A tryptophan near the start of the target chain lay against three helices of the starting binder, an 84-residue minibinder. The target was a DUF6879 domain-containing protein from Streptomyces. Every structure and every effect on binding described here was predicted by computation, and none was measured.

Target sequence: MEPWTRLIRRVTGEGKTVRRVRVVTEPHTPYIQWEHTTTALDEEAGEEIRWLPRHRLPESITFPVGGNDWWLYDDRLLAVGHFGPDGRVLGSELIEDPDTVAECVRLRDLLWSAAIPHPEYKP

Starting binder: GREYLSAKEIKALSDEEAEKELKSIAKEVVSLIKAGDDESFGRMLIAKEAFLLLAHEYLLSKGLSAEEILNEVNKLINEAEAQQ

Co-folded model of the target and the binder:
Amino acid sequence: MEPWTRLIRRVTGEGKTVRRVRVVTEPHTPYIQWEHTTTALDEEAGEEIRWLPRHRLPESITFPVGGNDWWLYDDRLLAVGHFGPDGRVLGSELIEDPDTVAECVRLRDLLWSAAIPHPEYKP
Amino acid sequence: GREYLSAKEIKALSDEEAEKELKSIAKEVVSLIKAGDDESFGRMLIAKEAFLLLAHEYLLSKGLSAEEILNEVNKLINEAEAQQ
């Protein structure tokens, strides 16, 4: 078991939440195919993950953190990945500002209803 | 947070340089896990994503199967954990 999976199990066992909507383009690249096969381990550790094919994004969505590559930790901390056009991680941002976090919580909840639970997502 | 190489950039490195880079990121992930605070947890989520992407793309370019890539990823992270 990877050490991040053990850590996620520990924090979710303490009652904290780790949630993410994965917005993906279909058909999947080999990397996304590989990631899909390993996501069950993260869910078993207590991470909450849903998949949203990009063509299902509501047209009115505005991402307050400049994109869709972020996690919410305990609905209190945003971890944002900043990606360039070639898929490179240009950096990351951690945000605790309550107004920004609340905005992303509302967005996550909106997307969650349109997103597909991992066990049901069979691309 | 820090910037990571692109998939294109890691594939352009020598095998020795690419392995060194992947080991460096693996050590970073383990260090963030051990730090134990919320900021380190958030940074860990991004760092492990970068590690997984780069390791997958590099090893795929070397002809490894999906199963072989998972085995190498686990080896790299276990080695980093053992050194901490």

That tryptophan was target Trp4. Binder helix 3 supplied much of the interface, running past target Tyr73, Trp71, Tyr31 and Trp34, while the binder's N-terminal loop lay beside target Arg88. Each variant was compared with the baseline, the best design up to that point.

## Variant 1: Val29

Changing binder valine 29 to glutamate left the ranking about level. The valine had rested on target Trp4, whereas the glutamate found no lasting partner. This contact appeared dispensable, and the starting design remained the baseline.

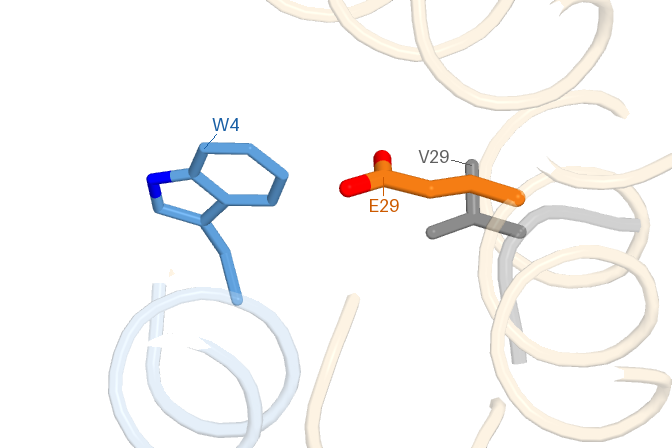
Valine 29 to glutamate beside target Trp4, with the old side chain gray, the new one orange and the target blue. These views use one predicted model apiece and draw its polar contacts as dashes; some don't hold up in repeat predictions, and the text doesn't count them.

## Variant 2: Phe41 and Leu45

Binder phenylalanine 41 to methionine, with leucine 45 to phenylalanine, ranked about the same and was not kept. Met41 retained target Leu7 and Tyr73 but gave up Ile8, Val11 and Val18. Phe45 reached target Tyr73 as well as Trp71, so losses and gains may have balanced.

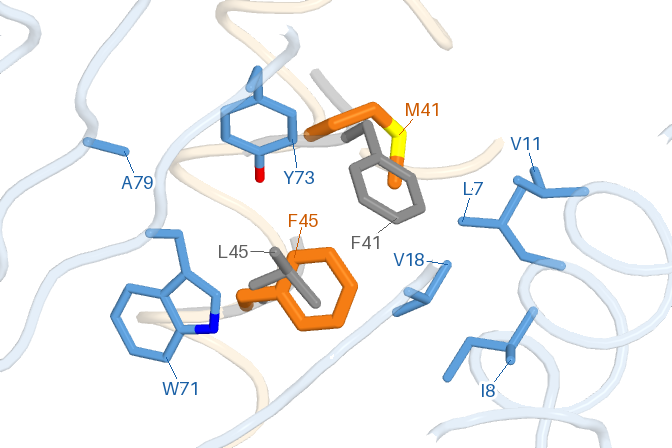
Phenylalanine 41 to methionine and leucine 45 to phenylalanine, with target Leu7, Trp71 and Tyr73.

## Variant 3: Glu3 and Val73

Changing binder glutamate 3 to leucine and valine 73 to glutamate gave a far poorer predicted binder. Glu3 had formed a salt bridge with target Arg88, and Val73 had lain against target Trp34. The variant could not be placed reliably on the target, so its contacts were unknown. Losing the ion pair or putting a charge against the indole ring could have been responsible.

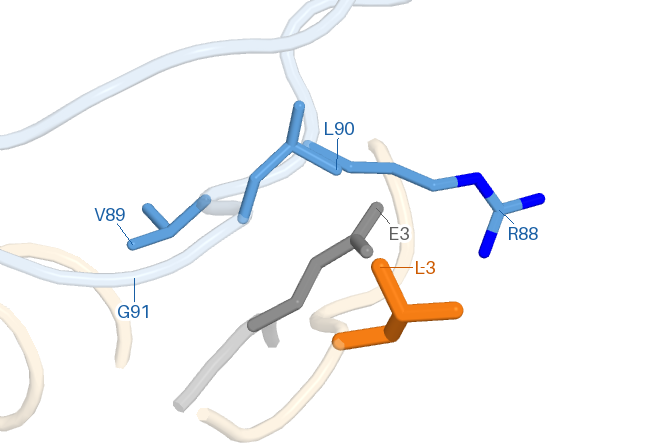
Glutamate 3 to leucine, with target Arg88 and Leu90.

## Variant 4: Leu52

Binder leucine 52 to valine made no real difference to the ranking and was set aside. The shorter side chain still reached target Trp4 and Trp34, suggesting that leucine's full length was unnecessary.

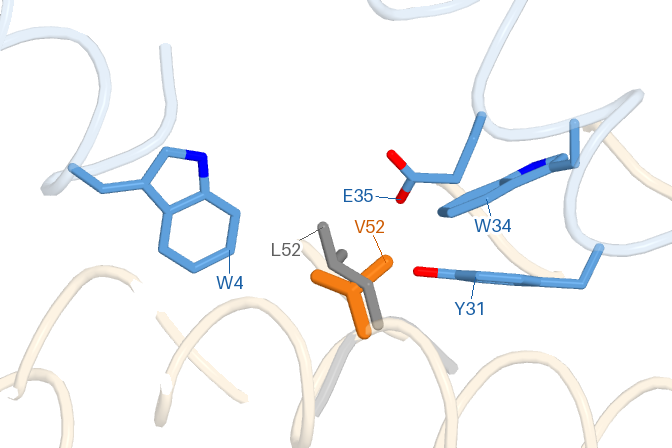
Leucine 52 to valine, with target Trp4 and Trp34.

## Variant 5: Phe41

With binder phenylalanine 41 changed to tyrosine, the design ranked alongside the baseline, which stayed in place. Like methionine earlier, tyrosine kept target Leu7 and Tyr73 and lost Ile8, Val11 and Val18. Full coverage of that hydrophobic patch seemed optional.

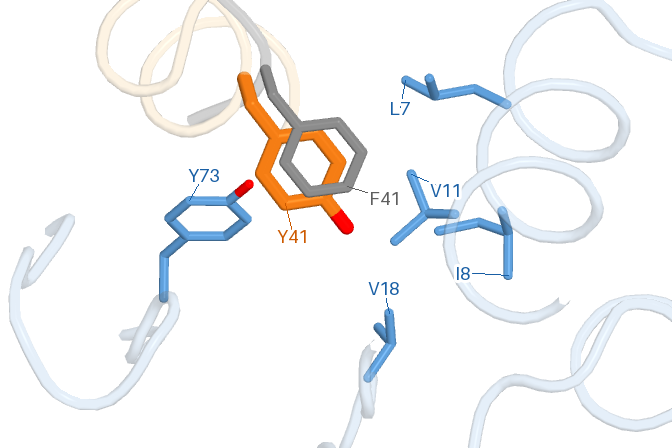
Phenylalanine 41 to tyrosine among target Leu7, Ile8, Val11, Val18 and Tyr73.

## Variant 6: Glu3 and Leu53

Binder glutamate 3 to arginine, together with leucine 53 to phenylalanine, ranked higher and became the baseline. In helix 3, Leu53 had touched only target Tyr31, while the larger ring also reached the target loop at Asp86, Gly87 and Arg88. Binder Glu49 gained a hydrogen bond to target Tyr31.

Arg3 replaced a salt bridge to target Arg88 with a close like charge, and the binder's loop lost backbone pairing with the target. Phe53 therefore looked the likelier contributor, although neither substitution was tested alone.

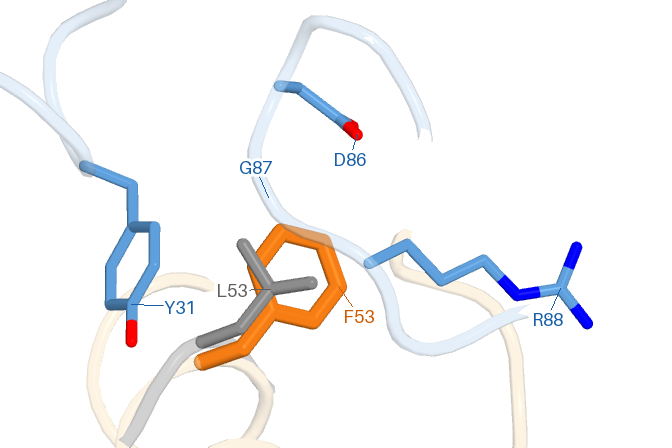
Leucine 53 to phenylalanine, with target Tyr31, Asp86, Gly87 and Arg88.

## Variant 7: Arg43

The ranking held steady when binder arginine 43 was changed to phenylalanine, and arginine was retained. Both side chains leaned on target Leu94, which apparently accepted either an aliphatic stem or a ring.

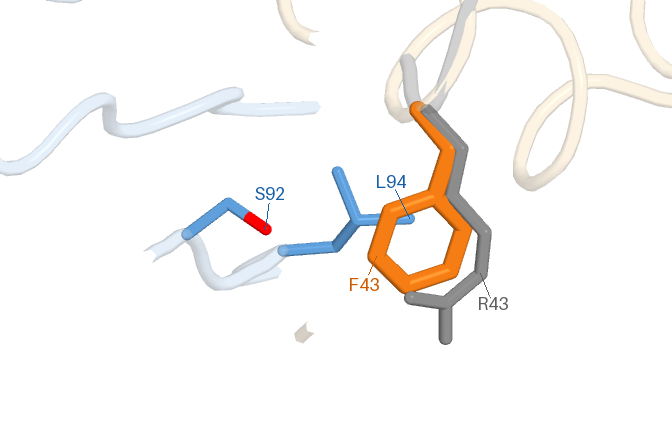
Arginine 43 to phenylalanine near target Ser92 and Leu94.

## Variant 8: Asp38 and Ile69

Binder aspartate 38 to tyrosine plus isoleucine 69 to phenylalanine ranked far lower. Position 38, early in helix 3, exchanged its contact with target Tyr73 and salt bridge to Arg76 for a contact with Leu77 and a hydrogen bond to Asp74. Phe69 stayed on target Trp34. The lost ion pair was a plausible cause, but added bulk in helix 4 could not be excluded.

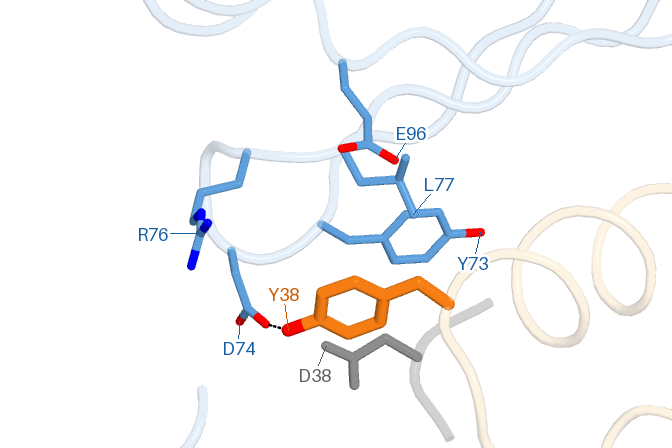
Aspartate 38 to tyrosine, with target Tyr73, Asp74, Arg76 and Leu77.

## Variant 9: His56 and Asn74

Changing binder histidine 56 to phenylalanine and asparagine 74 to lysine produced a comparable predicted binder, and neither was adopted. Phe56 met target Pro30, Tyr31 and Trp34 as histidine had, consistent with one flat ring standing in for another. Position 74 remained against target Glu2.

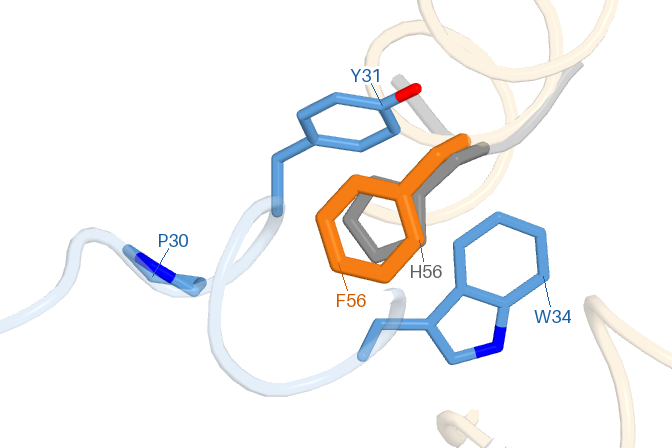
Histidine 56 to phenylalanine beside target Pro30, Tyr31 and Trp34.

## Variant 10: Lys48

Binder lysine 48 to alanine ranked far below the baseline. The lysine, midway along helix 3, had lain against target Trp4, whereas alanine only grazed target Met1. Binder Val29 and Ile33 also lost Trp4. A long side chain here probably both covered the indole and helped keep it seated against helix 2.

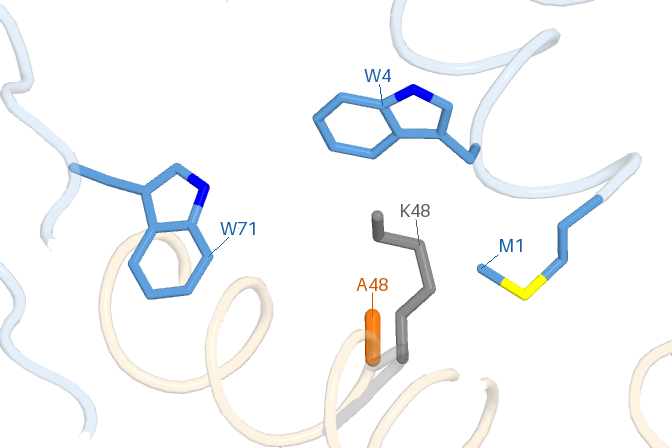
Lysine 48 to alanine, with target Met1, Trp4 and Trp71.

## Variant 11: Ile46 and His56

Binder isoleucine 46 to glutamate, combined with histidine 56 to leucine, made a much poorer predicted binder. Glu46 left target Trp71 and hydrogen-bonded to Ser92, while Leu56 kept target Tyr31 and Trp34 but lost Pro30. A hydrogen bond may not have repaid the cost of putting a carboxylate in a hydrophobic position, though the missing ring at 56 may also have mattered.

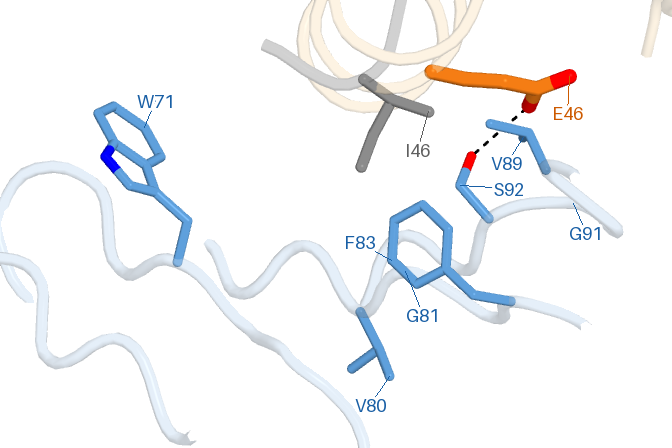
Isoleucine 46 to glutamate, with target Trp71, Val89, Gly91 and Ser92.

## Variant 12: Leu45 and Phe51

After binder leucine 45 was changed to histidine and phenylalanine 51 to methionine, the design ranked far lower. His45 kept target Trp71 and added Trp4 and a hydrogen bond to Tyr73. Met51 lost the contact its predecessor had made with target Trp4. Burying a polar ring or uncovering the tryptophan may have outweighed the new contacts.

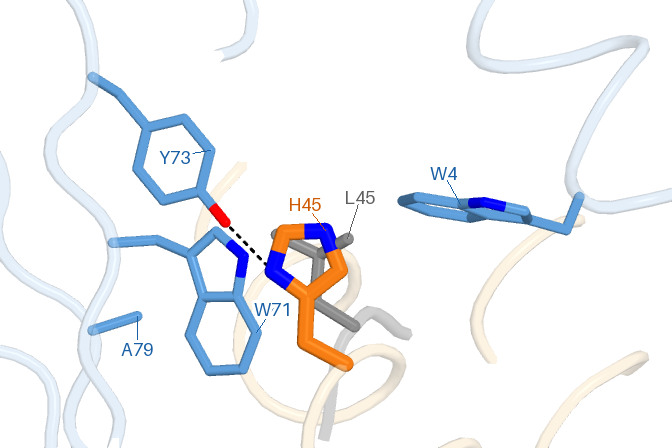
Leucine 45 to histidine among target Trp4, Trp71 and Tyr73.

## Variant 13: Phe51 and His56

Binder phenylalanine 51 to leucine with histidine 56 to valine also ranked much lower. Leu51 no longer held target Trp4, and Val56 fell short of target Pro30. The same losses had appeared separately in the previous two variants. This suggested that rings suited these positions, without showing which mattered more.

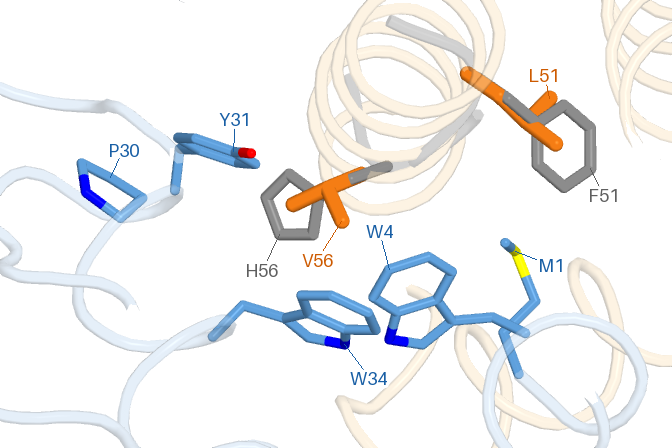
Phenylalanine 51 to leucine and histidine 56 to valine, with target Trp4, Pro30, Tyr31 and Trp34.

## Variant 14: Leu52 and His56

Pairing binder leucine 52 to valine with histidine 56 to phenylalanine left the rank essentially unchanged, so the baseline stood. Val52 kept target Trp4 and Trp34 and added Tyr31. Phe56 preserved the histidine's contacts, including target Pro30, which leucine and valine had missed.

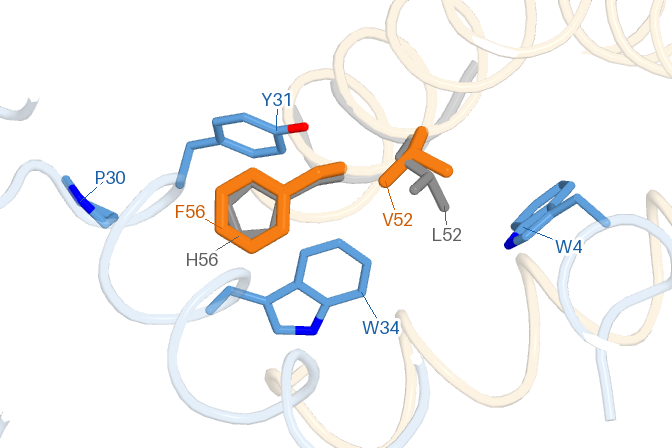
Leucine 52 to valine and histidine 56 to phenylalanine, with target Trp4, Pro30, Tyr31 and Trp34.

## Variant 15: Leu52

Binder leucine 52 to isoleucine roughly tied with the baseline and was not carried forward. Isoleucine maintained the contacts with target Trp4 and Trp34 and picked up Tyr31. The branched aliphatic residues seemed interchangeable here.

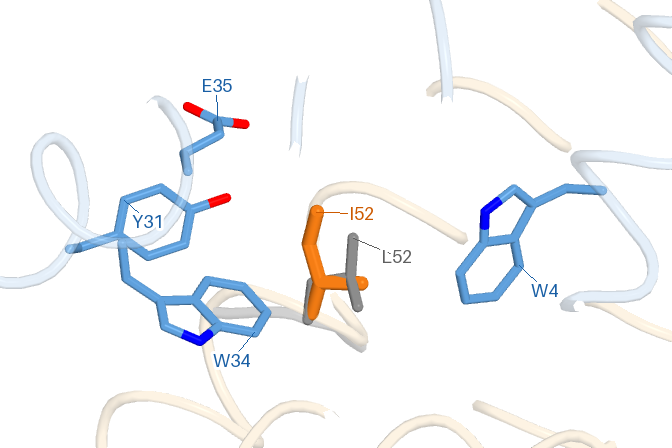
Leucine 52 to isoleucine near target Trp4, Tyr31 and Trp34.

## Variant 16: Arg3 and Gly42

Changing binder arginine 3 to tryptophan and glycine 42 to isoleucine yielded a poorer predicted binder. Trp3 removed the like charge beside target Arg88 and settled on Leu90. Gly42 had only skimmed the surface, whereas Ile42 pressed against target Tyr73, Leu77 and Ala79. Binder Glu49 lost its hydrogen bond to target Tyr31. The added bulk may have shifted helix 3, but its effect was not separated from that of Trp3.

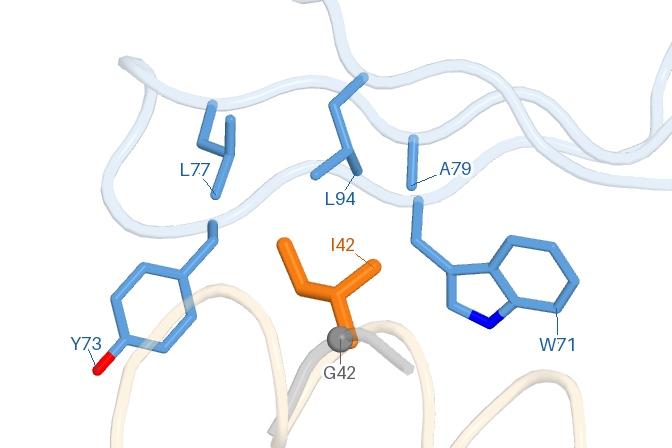
Glycine 42 to isoleucine, with target Tyr73, Leu77 and Ala79.

## Variant 17: Ile33 and Glu57

Binder isoleucine 33 to leucine and glutamate 57 to alanine together ranked lower. In helix 2, Leu33 kept target Pro3 and Leu7 but lost Trp4, while Ala57 gave up a glancing contact with target Tyr31. Altered branching beside Trp4 was a possible explanation, though either substitution could have contributed.

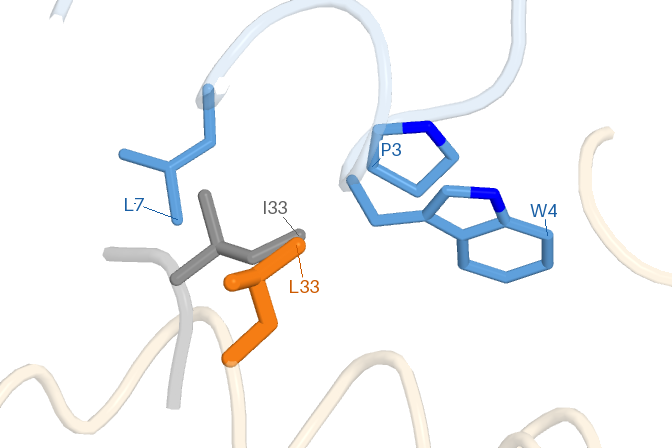
Isoleucine 33 to leucine beside target Pro3, Trp4 and Leu7.

## Variant 18: Lys48

Binder lysine 48 to arginine gave a better predicted binder, which became the baseline. Arginine stayed against target Trp4 and added salt bridges to target Asp42 and Glu47, although binder Glu49 lost its bridge to target Arg20. The longer reach and broad guanidinium group probably let one residue cover the ring and engage both acids.

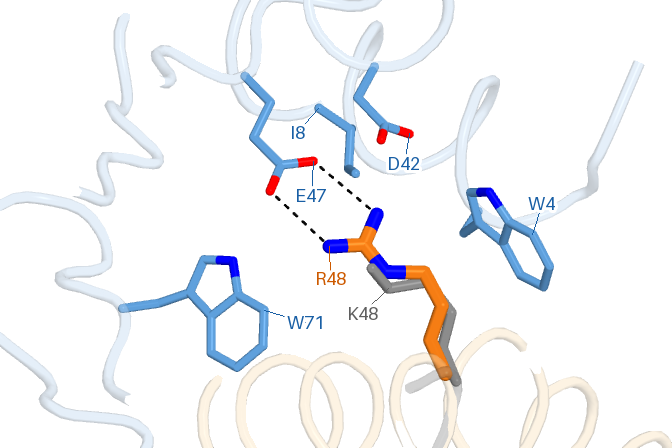
Lysine 48 to arginine, with target Trp4, Asp42 and Glu47.

## The final design and the target's preferences

The best design was variant 18, which ranked far higher than the start. It carried glutamate 3 to arginine, lysine 48 to arginine and leucine 53 to phenylalanine, and its interface was predicted with confidence.

Final binder: GRRYLSAKEIKALSDEEAEKELKSIAKEVVSLIKAGDDESFGRMLIAREAFLFLAHEYLLSKGLSAEEILNEVNKLINEAEAQQ

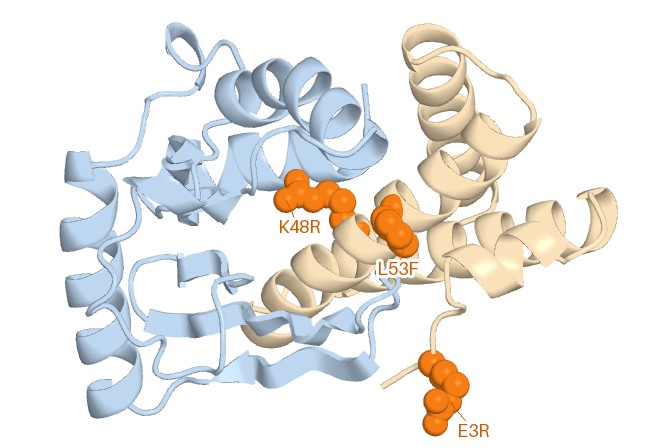
The final complex, with the target pale blue, the binder pale orange and the side chains that differ from the start as orange spheres.

The predictions favored a binder whose helix 3 covered the target's aromatic residues and paired with the charges around them. The clearest evidence came from binder position 48, where arginine, spanning target Trp4, Asp42 and Glu47, outranked lysine, and alanine fell far behind.

Paired substitutions gave less certain guidance. They favored binder Ile33 and Phe51 against target Trp4, hydrophobic Leu45 and Ile46 against target Trp71, and Phe53 between target Tyr31 and the Asp86 loop. They also supported keeping a flat ring at binder position 56 beside target Pro30, and binder Asp38 opposite target Arg76. Binder positions 29, 41, 43, 52 and 74 tolerated the replacements tried.

The predictions argued against cutting back binder position 48 and, more tentatively, against removing the rings at 51 and 56, adding bulk at 42, or placing polar or charged side chains at 45, 46 and 73.